# Substitutions in a nanobody against a halobacterial output domain-containing protein

The target is a halobacterial output domain-containing protein from Haloarculaceae, possibly a single domain of it.

Target sequence: MEHTRNPDTSMTVAVVEAVSSFENCEPTTLAPLYRVVDTDALDALFATGPGASGDRGCAVSFEFSDSHVTIENSERIVVEPATATRVPSN

Starting nanobody, numbered sequentially rather than by an antibody scheme: QVQLVETGGGLVQPGGSLRLSCTASGFTSSNALKTWYRQAPGKQRELVAVISANGDRTNYTDSVRGRFTISRDNTKNMVYLQMNSLKPEDTAVYYCNVLGYGSWGQGTQVTVSS

In silico complex, binder last:
């Protein structure tokens, strides 16, 4: 599932929104993202927005909750079922 | 099990340079975001630099921007921090870390003193 980041939100918030939407739960029911990823580093990496030349080739991926998260650029987050035992959502 | 080993610290005069290295044993993913942090005595650990998995996106804390450069060599599973124009306020233990990994290495001491 692809999620477009709201430009008014941090990448941390965007990831939580994407995963809660994909898992069909309230964001507050998820474990804290900082337990699985360095949220300060994540926010810092994307704080400058797309940059002058865009976000080409900037991929960050990790497991969070029951999902595999891929951040493809400053605007696009892809959420998939966890890779080990999850049935694909599509 | 991932272990992080930081090397390259030392004693240097103001204006000097050091290059820190980070080796992750038991971890070989080229898709991992890598960071450098530092912790001065009596202060909280602070982010210094971050680099994307493919190395094409970086950022730095304002106090080191233009002086420090983070880089990575995914074929060697190495991350580096080049520190130029060192100042006494850069004195700290420096740590590397990997996105989604909750353990810290021993760090490497950097001391900038005249």
């Amino acid at each position: 599932m692809e999620h477009t980041r709201n430009p008014d939100t941090s990448m941390t918030v965007a990831v939580v929104e994407a995963v809660s939407s994909f898992e069909n739960c309230e964001p507050t029911t998820l474990a804290p993202l900082y337990r699985v990823v360095d949220t300060d580093a994540l926010d810092a990496l994307f704080a400058t927005g797309p940059g002058a030349s865009g976000d080409r080739g900037c991929a960050v991926s990790f497991e969070f909750s029951d999902s595999h998260v891929t951040i493809e650029n400053s605007e696009r987050i892809v959420v998939e079922p966890a890779t080990a035992t999850r049935v694909p959502s599509n | 099990q991932v272990q992080l080993v930081e090397t390259g610290g030392g004693l240097v005069q103001p204006g000097g340079s050091l290059r820190l290295s980070c080796t992750a044993s038991g971890f070989t993913s080229s898709n991992a975001l890598k960071t450098w942090y530092r912790q001065a005595p009596g202060k909280q650990r602070e982010l210094v630099a971050v680099i994307s998995a493919n190395g094409d996106r970086t950022n730095y804390t304002d106090s080191v921007r233009g002086r420090f450069t983070i880089s990575r060599d995914n074929t060697k599973n190495m991350v580096y921090l080049q520190m130029n124009s060192l100042k006494p306020e850069d004195t700290a233990v420096y740590y590397c870390n990997v996105l989604g990994y909750g353990s810290w290495g021993q760090g490497t001491q950097v001391t900038v003193s005249s």

All structures and effects described here are computed, and none has been confirmed by experiment.

## Candidate 1: V50I

V50I is predicted to impair binding. In the starting design, Val50 of the nanobody's CDR2 rests against Ala41, Ala44 and Leu45 on a target helix. Isoleucine adds just one carbon, yet the complex can no longer be modelled with confidence, suggesting that this hydrophobic contact has little spare room.

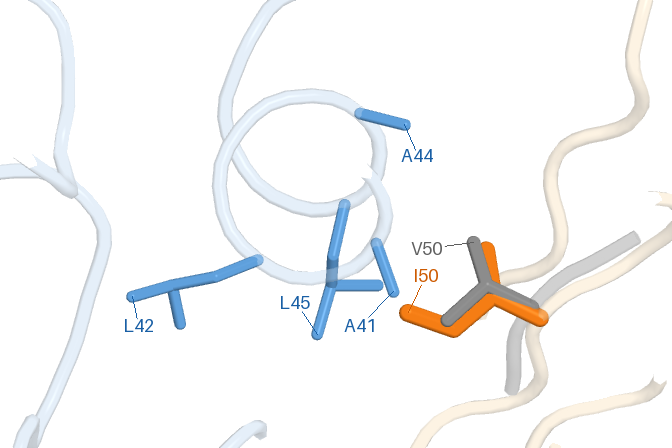
V50I beside target Ala41, Leu42, Ala44 and Leu45, with the old side chain gray, the new one orange and target residues blue. Dashes in these pictures mark polar contacts in a single prediction; the text follows the consensus of the predictions, so the two can differ.

## Candidate 2: V50Y, N54Q, R57W

This CDR2 combination ranks worse than the starting design and has no reliable pose. The original Asn54 hydrogen-bonds to the backbone of target Gly57. The nanobody's Arg57 lies against target Leu45, Phe46 and Cys58, forms a salt bridge with Asp55, and hydrogen-bonds to Thr48 and the backbones of Leu45 and Gly49. Tryptophan cannot keep the salt bridge, and tyrosine may crowd position 50.

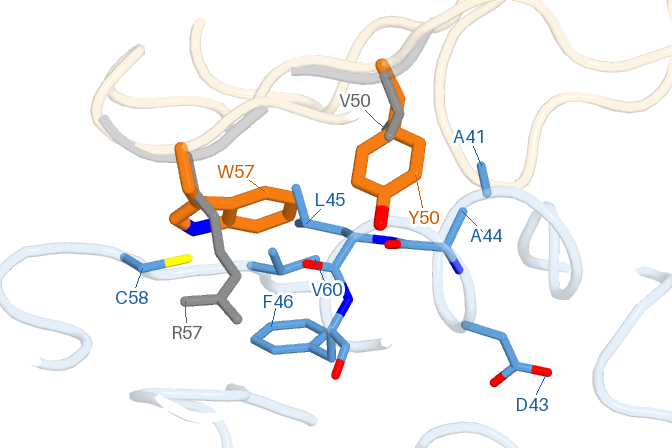
R57W and V50Y laid onto the earlier pose, near target Ala41, Ala44, Leu45, Phe46 and Cys58.

## Candidate 3: N31I, T58V, N59I, G100L

The predicted effect of these substitutions is negative, and the binding mode becomes uncertain. The nanobody's Asn31, Thr58 and Gly100 only graze the target, but Asn59 sits against target Ala44 and hydrogen-bonds to its backbone. An isoleucine side chain cannot form that bond, which is one possible cause.

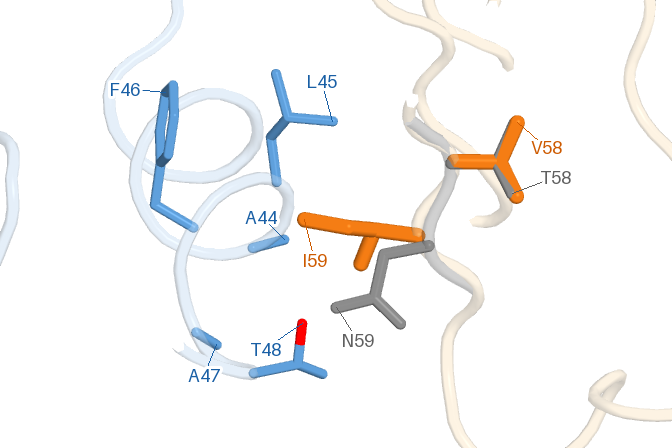
N59I and T58V overlaid on the earlier pose, with target Ala44 through Thr48.

## Candidate 4: N31I, V50Y, N54S, R57K

Predicted affinity decreases with this set, and no dependable pose emerges. Serine shortens the reach of position 54 toward target Gly57. Lysine retains the charge at nanobody position 57 but offers fewer hydrogen-bond donors than arginine. Either could matter, as could the bulky Tyr50.

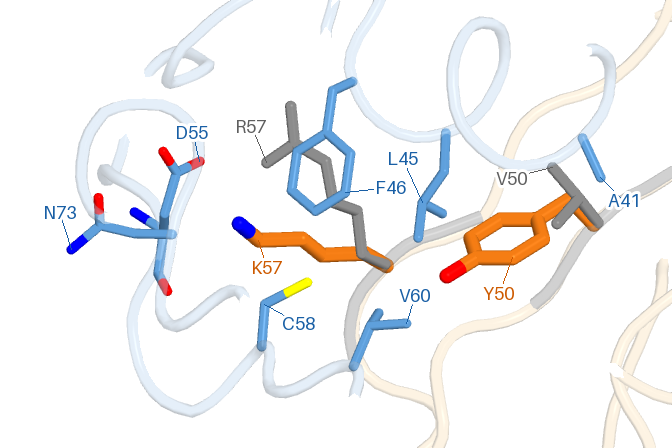
R57K and V50Y placed on the earlier pose, near target Ala41, Leu45, Phe46 and Asp55.

## Candidate 5: V50Y, R57S

This pair is predicted to be deleterious, leaving the nanobody's placement unresolved. Serine is probably too short to cover target Leu45 and Phe46 as arginine does, while tyrosine puts a large ring where valine meets the helix. Their separate effects are unknown.

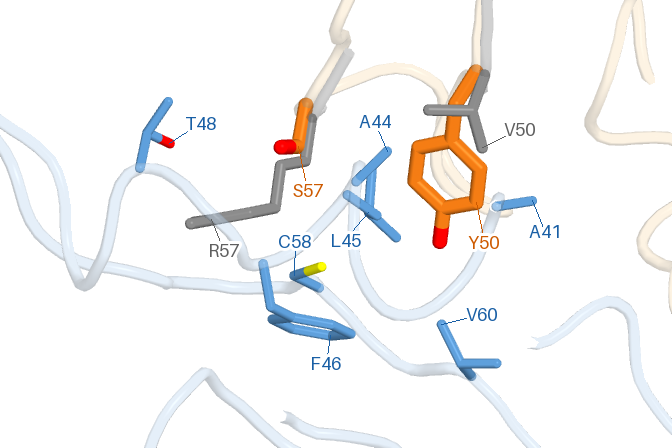
R57S and V50Y on the earlier pose, with target Ala41, Ala44, Leu45, Phe46 and Thr48.

## Candidate 6: T35Q, T58A, L99Y

This candidate ranks worse and yields no trustworthy complex. The original Thr35 in CDR1 brushes target Asp38 and Ala41, and Leu99 in CDR3 leans on target Val37 and Asp38. Both replacements are larger and may crowd the same stretch, whereas T58A alters only a faint contact with target Leu45.

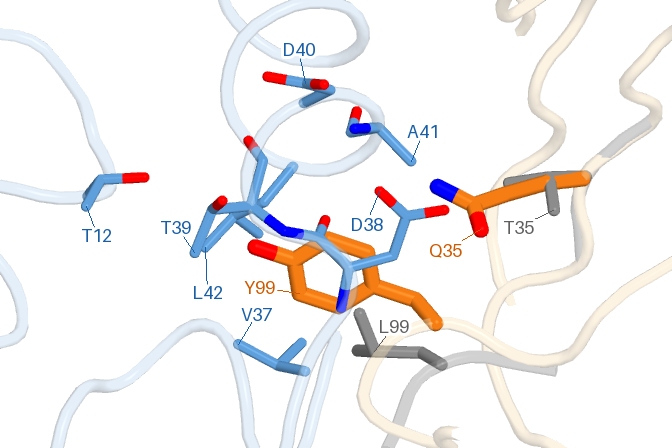
L99Y and T35Q overlaid on the earlier pose, with target Val37 through Leu42.

## Candidate 7: N59R

N59R alone is predicted to impair binding, and the pose becomes unreliable. Arginine can donate hydrogen bonds, but from the end of a much longer chain. The compact amide of the nanobody's Asn59 seems better placed to reach the backbone of target Ala44.

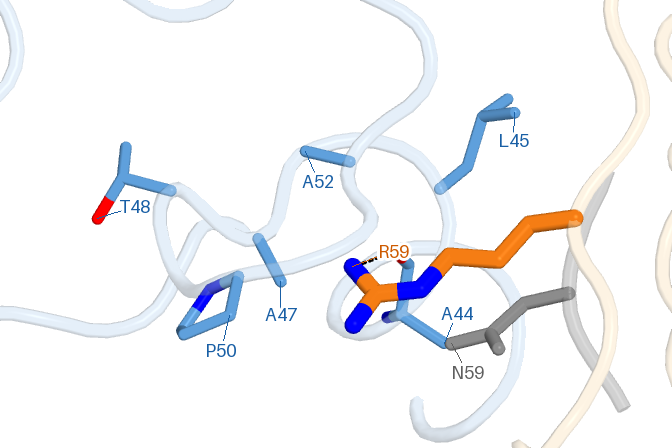
N59R near target Ala44, Leu45, Ala47 and Thr48.

## Candidate 8: L33K, R57K, L99Y, Y101D

The predicted effect is negative here, with no well-defined pose. The nanobody's Leu33 covers target Ala41 and Leu45, a nonpolar surface where burying a lysine would probably be costly. The contacts of its Arg57 and Leu99 are also at risk, while Tyr101 has no consistent contact to lose.

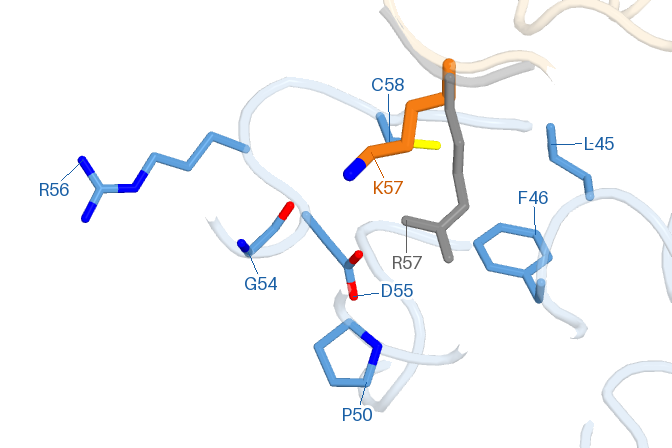
R57K laid onto the earlier pose, near target Leu45, Phe46, Asp55 and Cys58.

## Candidate 9: T35D

Predicted affinity decreases with T35D, and the complex is no longer confidently placed. The nanobody's Thr35 lies close to target Asp38, which hydrogen-bonds to framework Tyr37. A second negative charge there plausibly causes repulsion, so even a light contact can restrict which side chains fit.

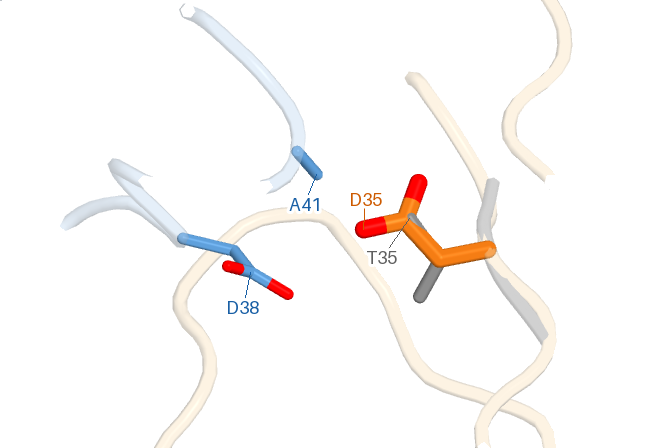
T35D on the earlier pose, beside target Asp38 and Ala41.

## Candidate 10: R57F, L99N

This pair ranks worse than the starting design, which remains the current lead. Phenylalanine gives up the salt bridge to target Asp55, and asparagine offers less nonpolar surface to target Val37. Without a credible pose, there is no telling what either forms instead.

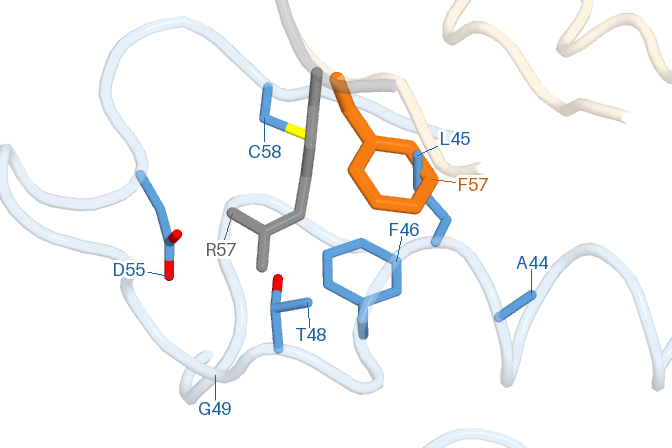
R57F overlaid on the earlier pose, with target Leu45, Phe46, Thr48, Asp55 and Cys58.

## Candidate 11: N31D, V50S, D56T

These substitutions are predicted to be deleterious and leave the pose in doubt. The nanobody's Asn31 only skims target Ala59 and Ser61, and its Asp56 only skims target Arg56. V50S is the likeliest culprit, though not isolated, since it puts a small polar group against the hydrophobic helix face.

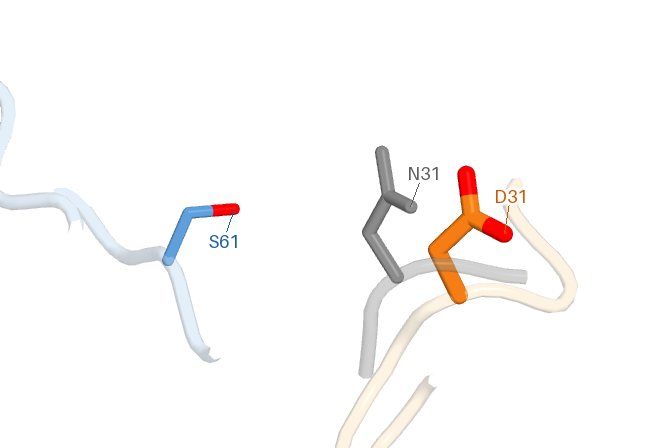
N31D placed on the earlier pose, next to target Ser61.

## Candidate 12: G55K

G55K is predicted to improve binding and gives a new lead. Neither glycine nor lysine makes a persistent target contact at this CDR2 position. However, backbone-to-backbone hydrogen bonds appear between nanobody Asn31 and target Ser61, and between nanobody Ala53 and target Ala59. The effect seems indirect, perhaps a change in loop shape that brings the backbone against the target's strand.

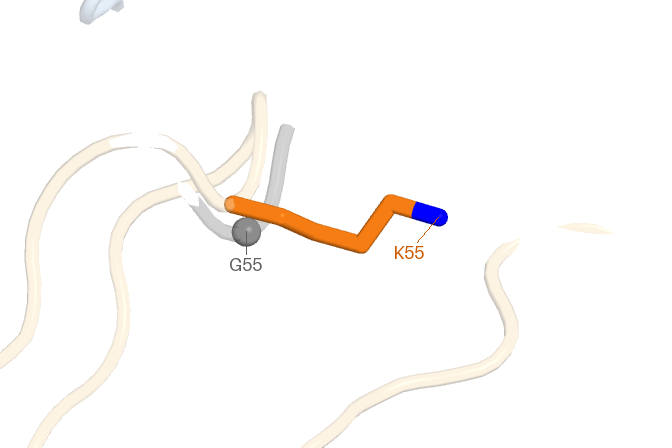
G55K, with no target residue close enough to be drawn.

## Candidate 13: A32S, A53G, L99N, Y101L

This set ranks better than the G55K lead, and all four substitutions are carried forward. Leu99, which in that lead contacts target Val37 and Phe62, gives way to an asparagine that hydrogen-bonds to the backbone of target Val36 and pairs backbone to backbone with Asp38. The nanobody's Gly53 keeps the bond to target Ala59, while positions 32 and 101 make no stable contact.

Elsewhere, the nanobody's Asn54 gains a backbone bond with target Ala59 and its Lys55 bonds to the backbones of target Arg56 and Gly57, although its Ser52 leaves target Leu45. L99N also appears in the lower-ranked candidate 10, so its value may depend on its companions.

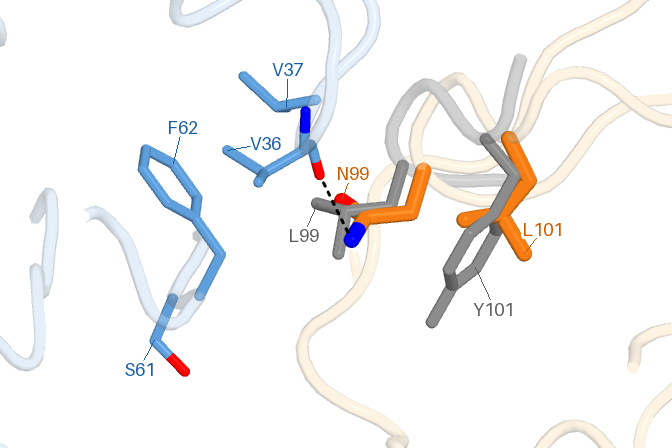
L99N and Y101L with target Val36, Val37, Ser61 and Phe62.

## Candidate 14: I51L, G100S

Predicted affinity increases, making this the current lead. Both positions lose slight contacts, with target Leu45 and Asp38 respectively, and the interface shifts around them. The nanobody's Asn31 now meets target Val60, its Leu33 meets Asp38, and its Ser52 trades packing on Ala59 for a hydrogen bond to that residue's backbone. Contacts from nanobody Leu47 to target Ala41 and from nanobody Asn54 to target Ala59 disappear. This exchange does not clearly explain the gain.

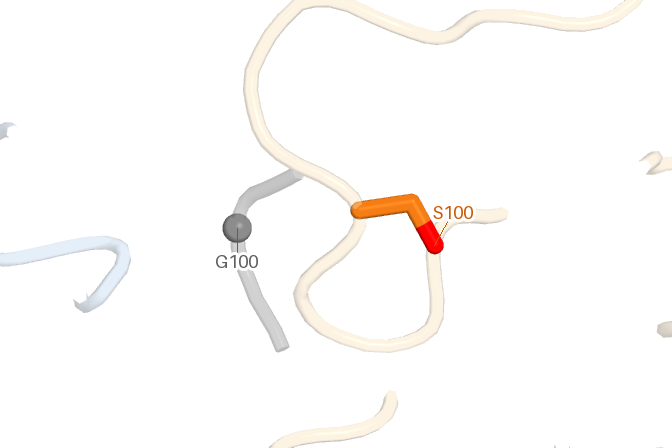
G100S, with the old binder laid onto the new pose and no target residue near enough to draw.

## Candidate 15: N31M, R57F, T58Y

This combination is predicted to be beneficial and becomes the current lead. The nanobody's Phe57 forgoes arginine's salt bridge to target Asp55 and backbone bond to Leu45, but keeps the packing on Leu45 and Phe46 and extends it to Pro50, Ala59 and Asn73. Met31 retains the contact with target Cys58 and the backbone bond with Ser61, losing the packing on Val60 and Ser61. Tyr58, like threonine, only grazes target Leu45.

The nanobody's Leu47 and Ser52 recover their packing and its Asn54 bonds to the backbone of target Cys58, while the Leu33 contact and Ser52 bond gained in candidate 14 are lost. The aromatic ring plausibly suits this largely nonpolar patch, but it is not tested alone, and candidate 10 suggests that it needs the right context.

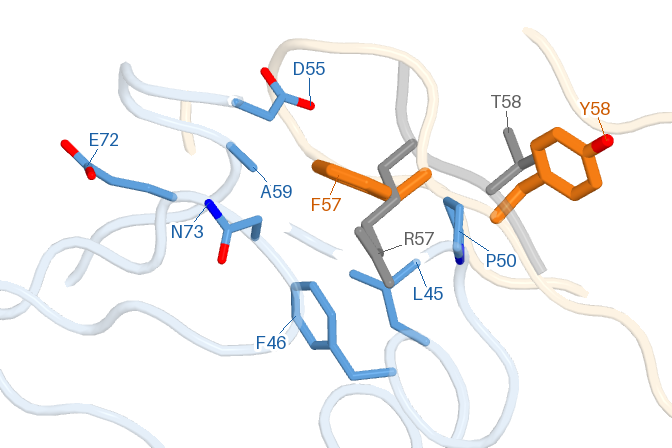
R57F and T58Y near target Leu45, Phe46, Pro50, Ala59 and Asn73.

## Candidate 16: M31R, K55G, F57R

The predicted effect is negative relative to the current lead. There, the nanobody's Lys55 forms a salt bridge with target Asp55, hydrogen-bonds to the backbones of Asp55, Arg56, Gly57 and Glu72, and lies against Gly57 and Ala59. Glycine retains none of this.

The restored Arg57 contacts target Leu45, Phe46 and Cys58, but misses Pro50, Ala59 and Asn73 and does not regain its salt bridge. Arg31 keeps the backbone bond with target Ser61, while the nanobody's Asn54 shifts its bonding from target Cys58 and Ala59 to Gly57. Weaker anchoring of CDR2 is a likely explanation.

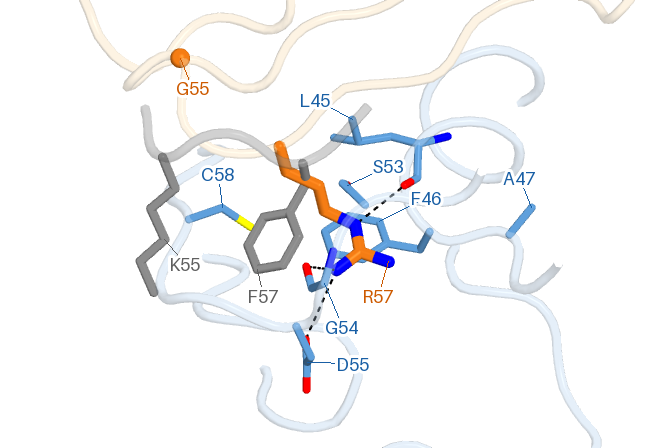
F57R and K55G with target Leu45, Phe46, Asp55 and Cys58.

## Candidate 17: L33F, S52R, G53V, L101S

This candidate ranks far worse, with no convincing pose. In the current lead, Leu33 nestles against target Ala41, Leu42 and Val60, while Ser52 and Gly53 sit close to target Ala59. Enlarging all three may push the nanobody off the strand. Serine also shortens the nanobody's Leu101, which by now lies along target Arg35 through Asp38.

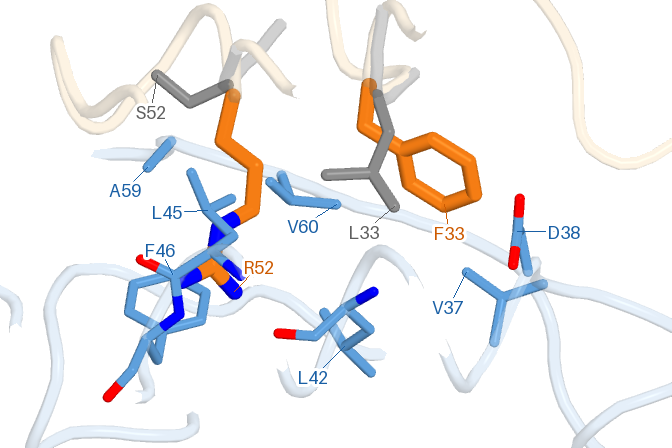
L33F and S52R overlaid on the earlier pose, near target Leu42, Leu45, Ala59 and Val60.

## Candidate 18: F57D

F57D alone is predicted to impair binding severely. The ring's broad packing dwindles to glancing contacts with target Leu45 and Arg56. The nanobody's Asn54 also loses its bonds to target Cys58 and Ala59, and its Lys55 loses the bond to target Gly57. A short, charged side chain probably leaves the hydrophobic patch uncovered and may be repelled by target Asp55.

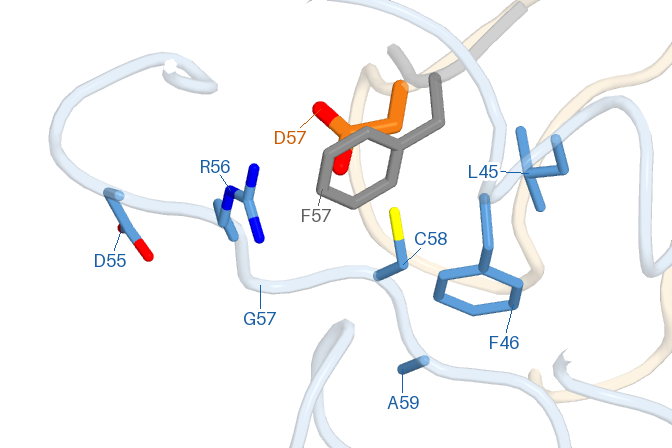
F57D near target Leu45, Phe46 and Asp55 through Ala59.

## What the predictions favor

Candidate 15 is the best design overall, carrying N31M, A32S, I51L, A53G, G55K, R57F, T58Y, L99N, G100S and Y101L. It ranks far better than the starting nanobody, and its predicted interface is moderately confident.

Final sequence: QVQLVETGGGLVQPGGSLRLSCTASGFTSSMSLKTWYRQAPGKQRELVAVLSGNKDFYNYTDSVRGRFTISRDNTKNMVYLQMNSLKPEDTAVYYCNVNSLGSWGQGTQVTVSS

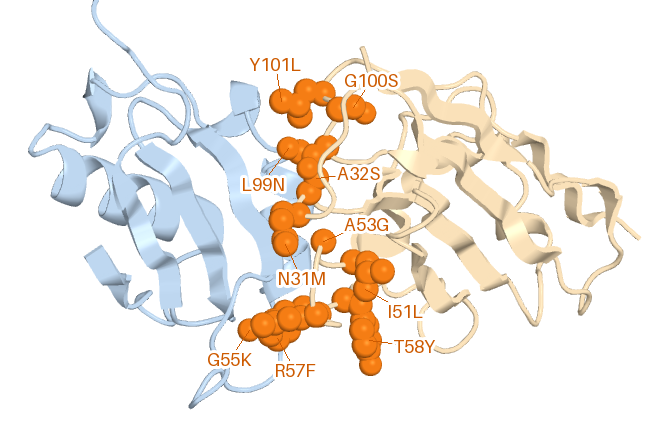
The final complex, with the target pale blue, the binder pale orange and side chains that differ from the start as orange spheres.

The predictions favor closely fitting hydrophobic side chains against the target's helix from Ala41 to Phe46. The nanobody supplies Leu33, Leu47 and Val50, with Phe57 spreading toward target Pro50 and Asn73. Its Leu101 covers target Arg35 through Asp38.

Backbone hydrogen bonds surround this core. The nanobody's Met31, Gly53 and Asn54 pair through their main chains with the target's strand at Ala59 and Ser61, where small residues at nanobody positions 52 and 53 may allow a close approach. Compact amides at nanobody positions 59 and 99 suit the target backbone around Ala44 and Val36, respectively. The nanobody's Lys55 provides a long, positive side chain for the loop around target Asp55, and its Tyr37 hydrogen-bonds to target Asp38.

The clearest things to avoid, each tested alone, are aspartate at nanobody position 35 or 57, arginine at 59, and even the modest enlargement of Val50 to isoleucine. Most other preferences come from combined substitutions and remain tentative, since R57F and L99N rank worse together in the starting design yet both belong to the best one.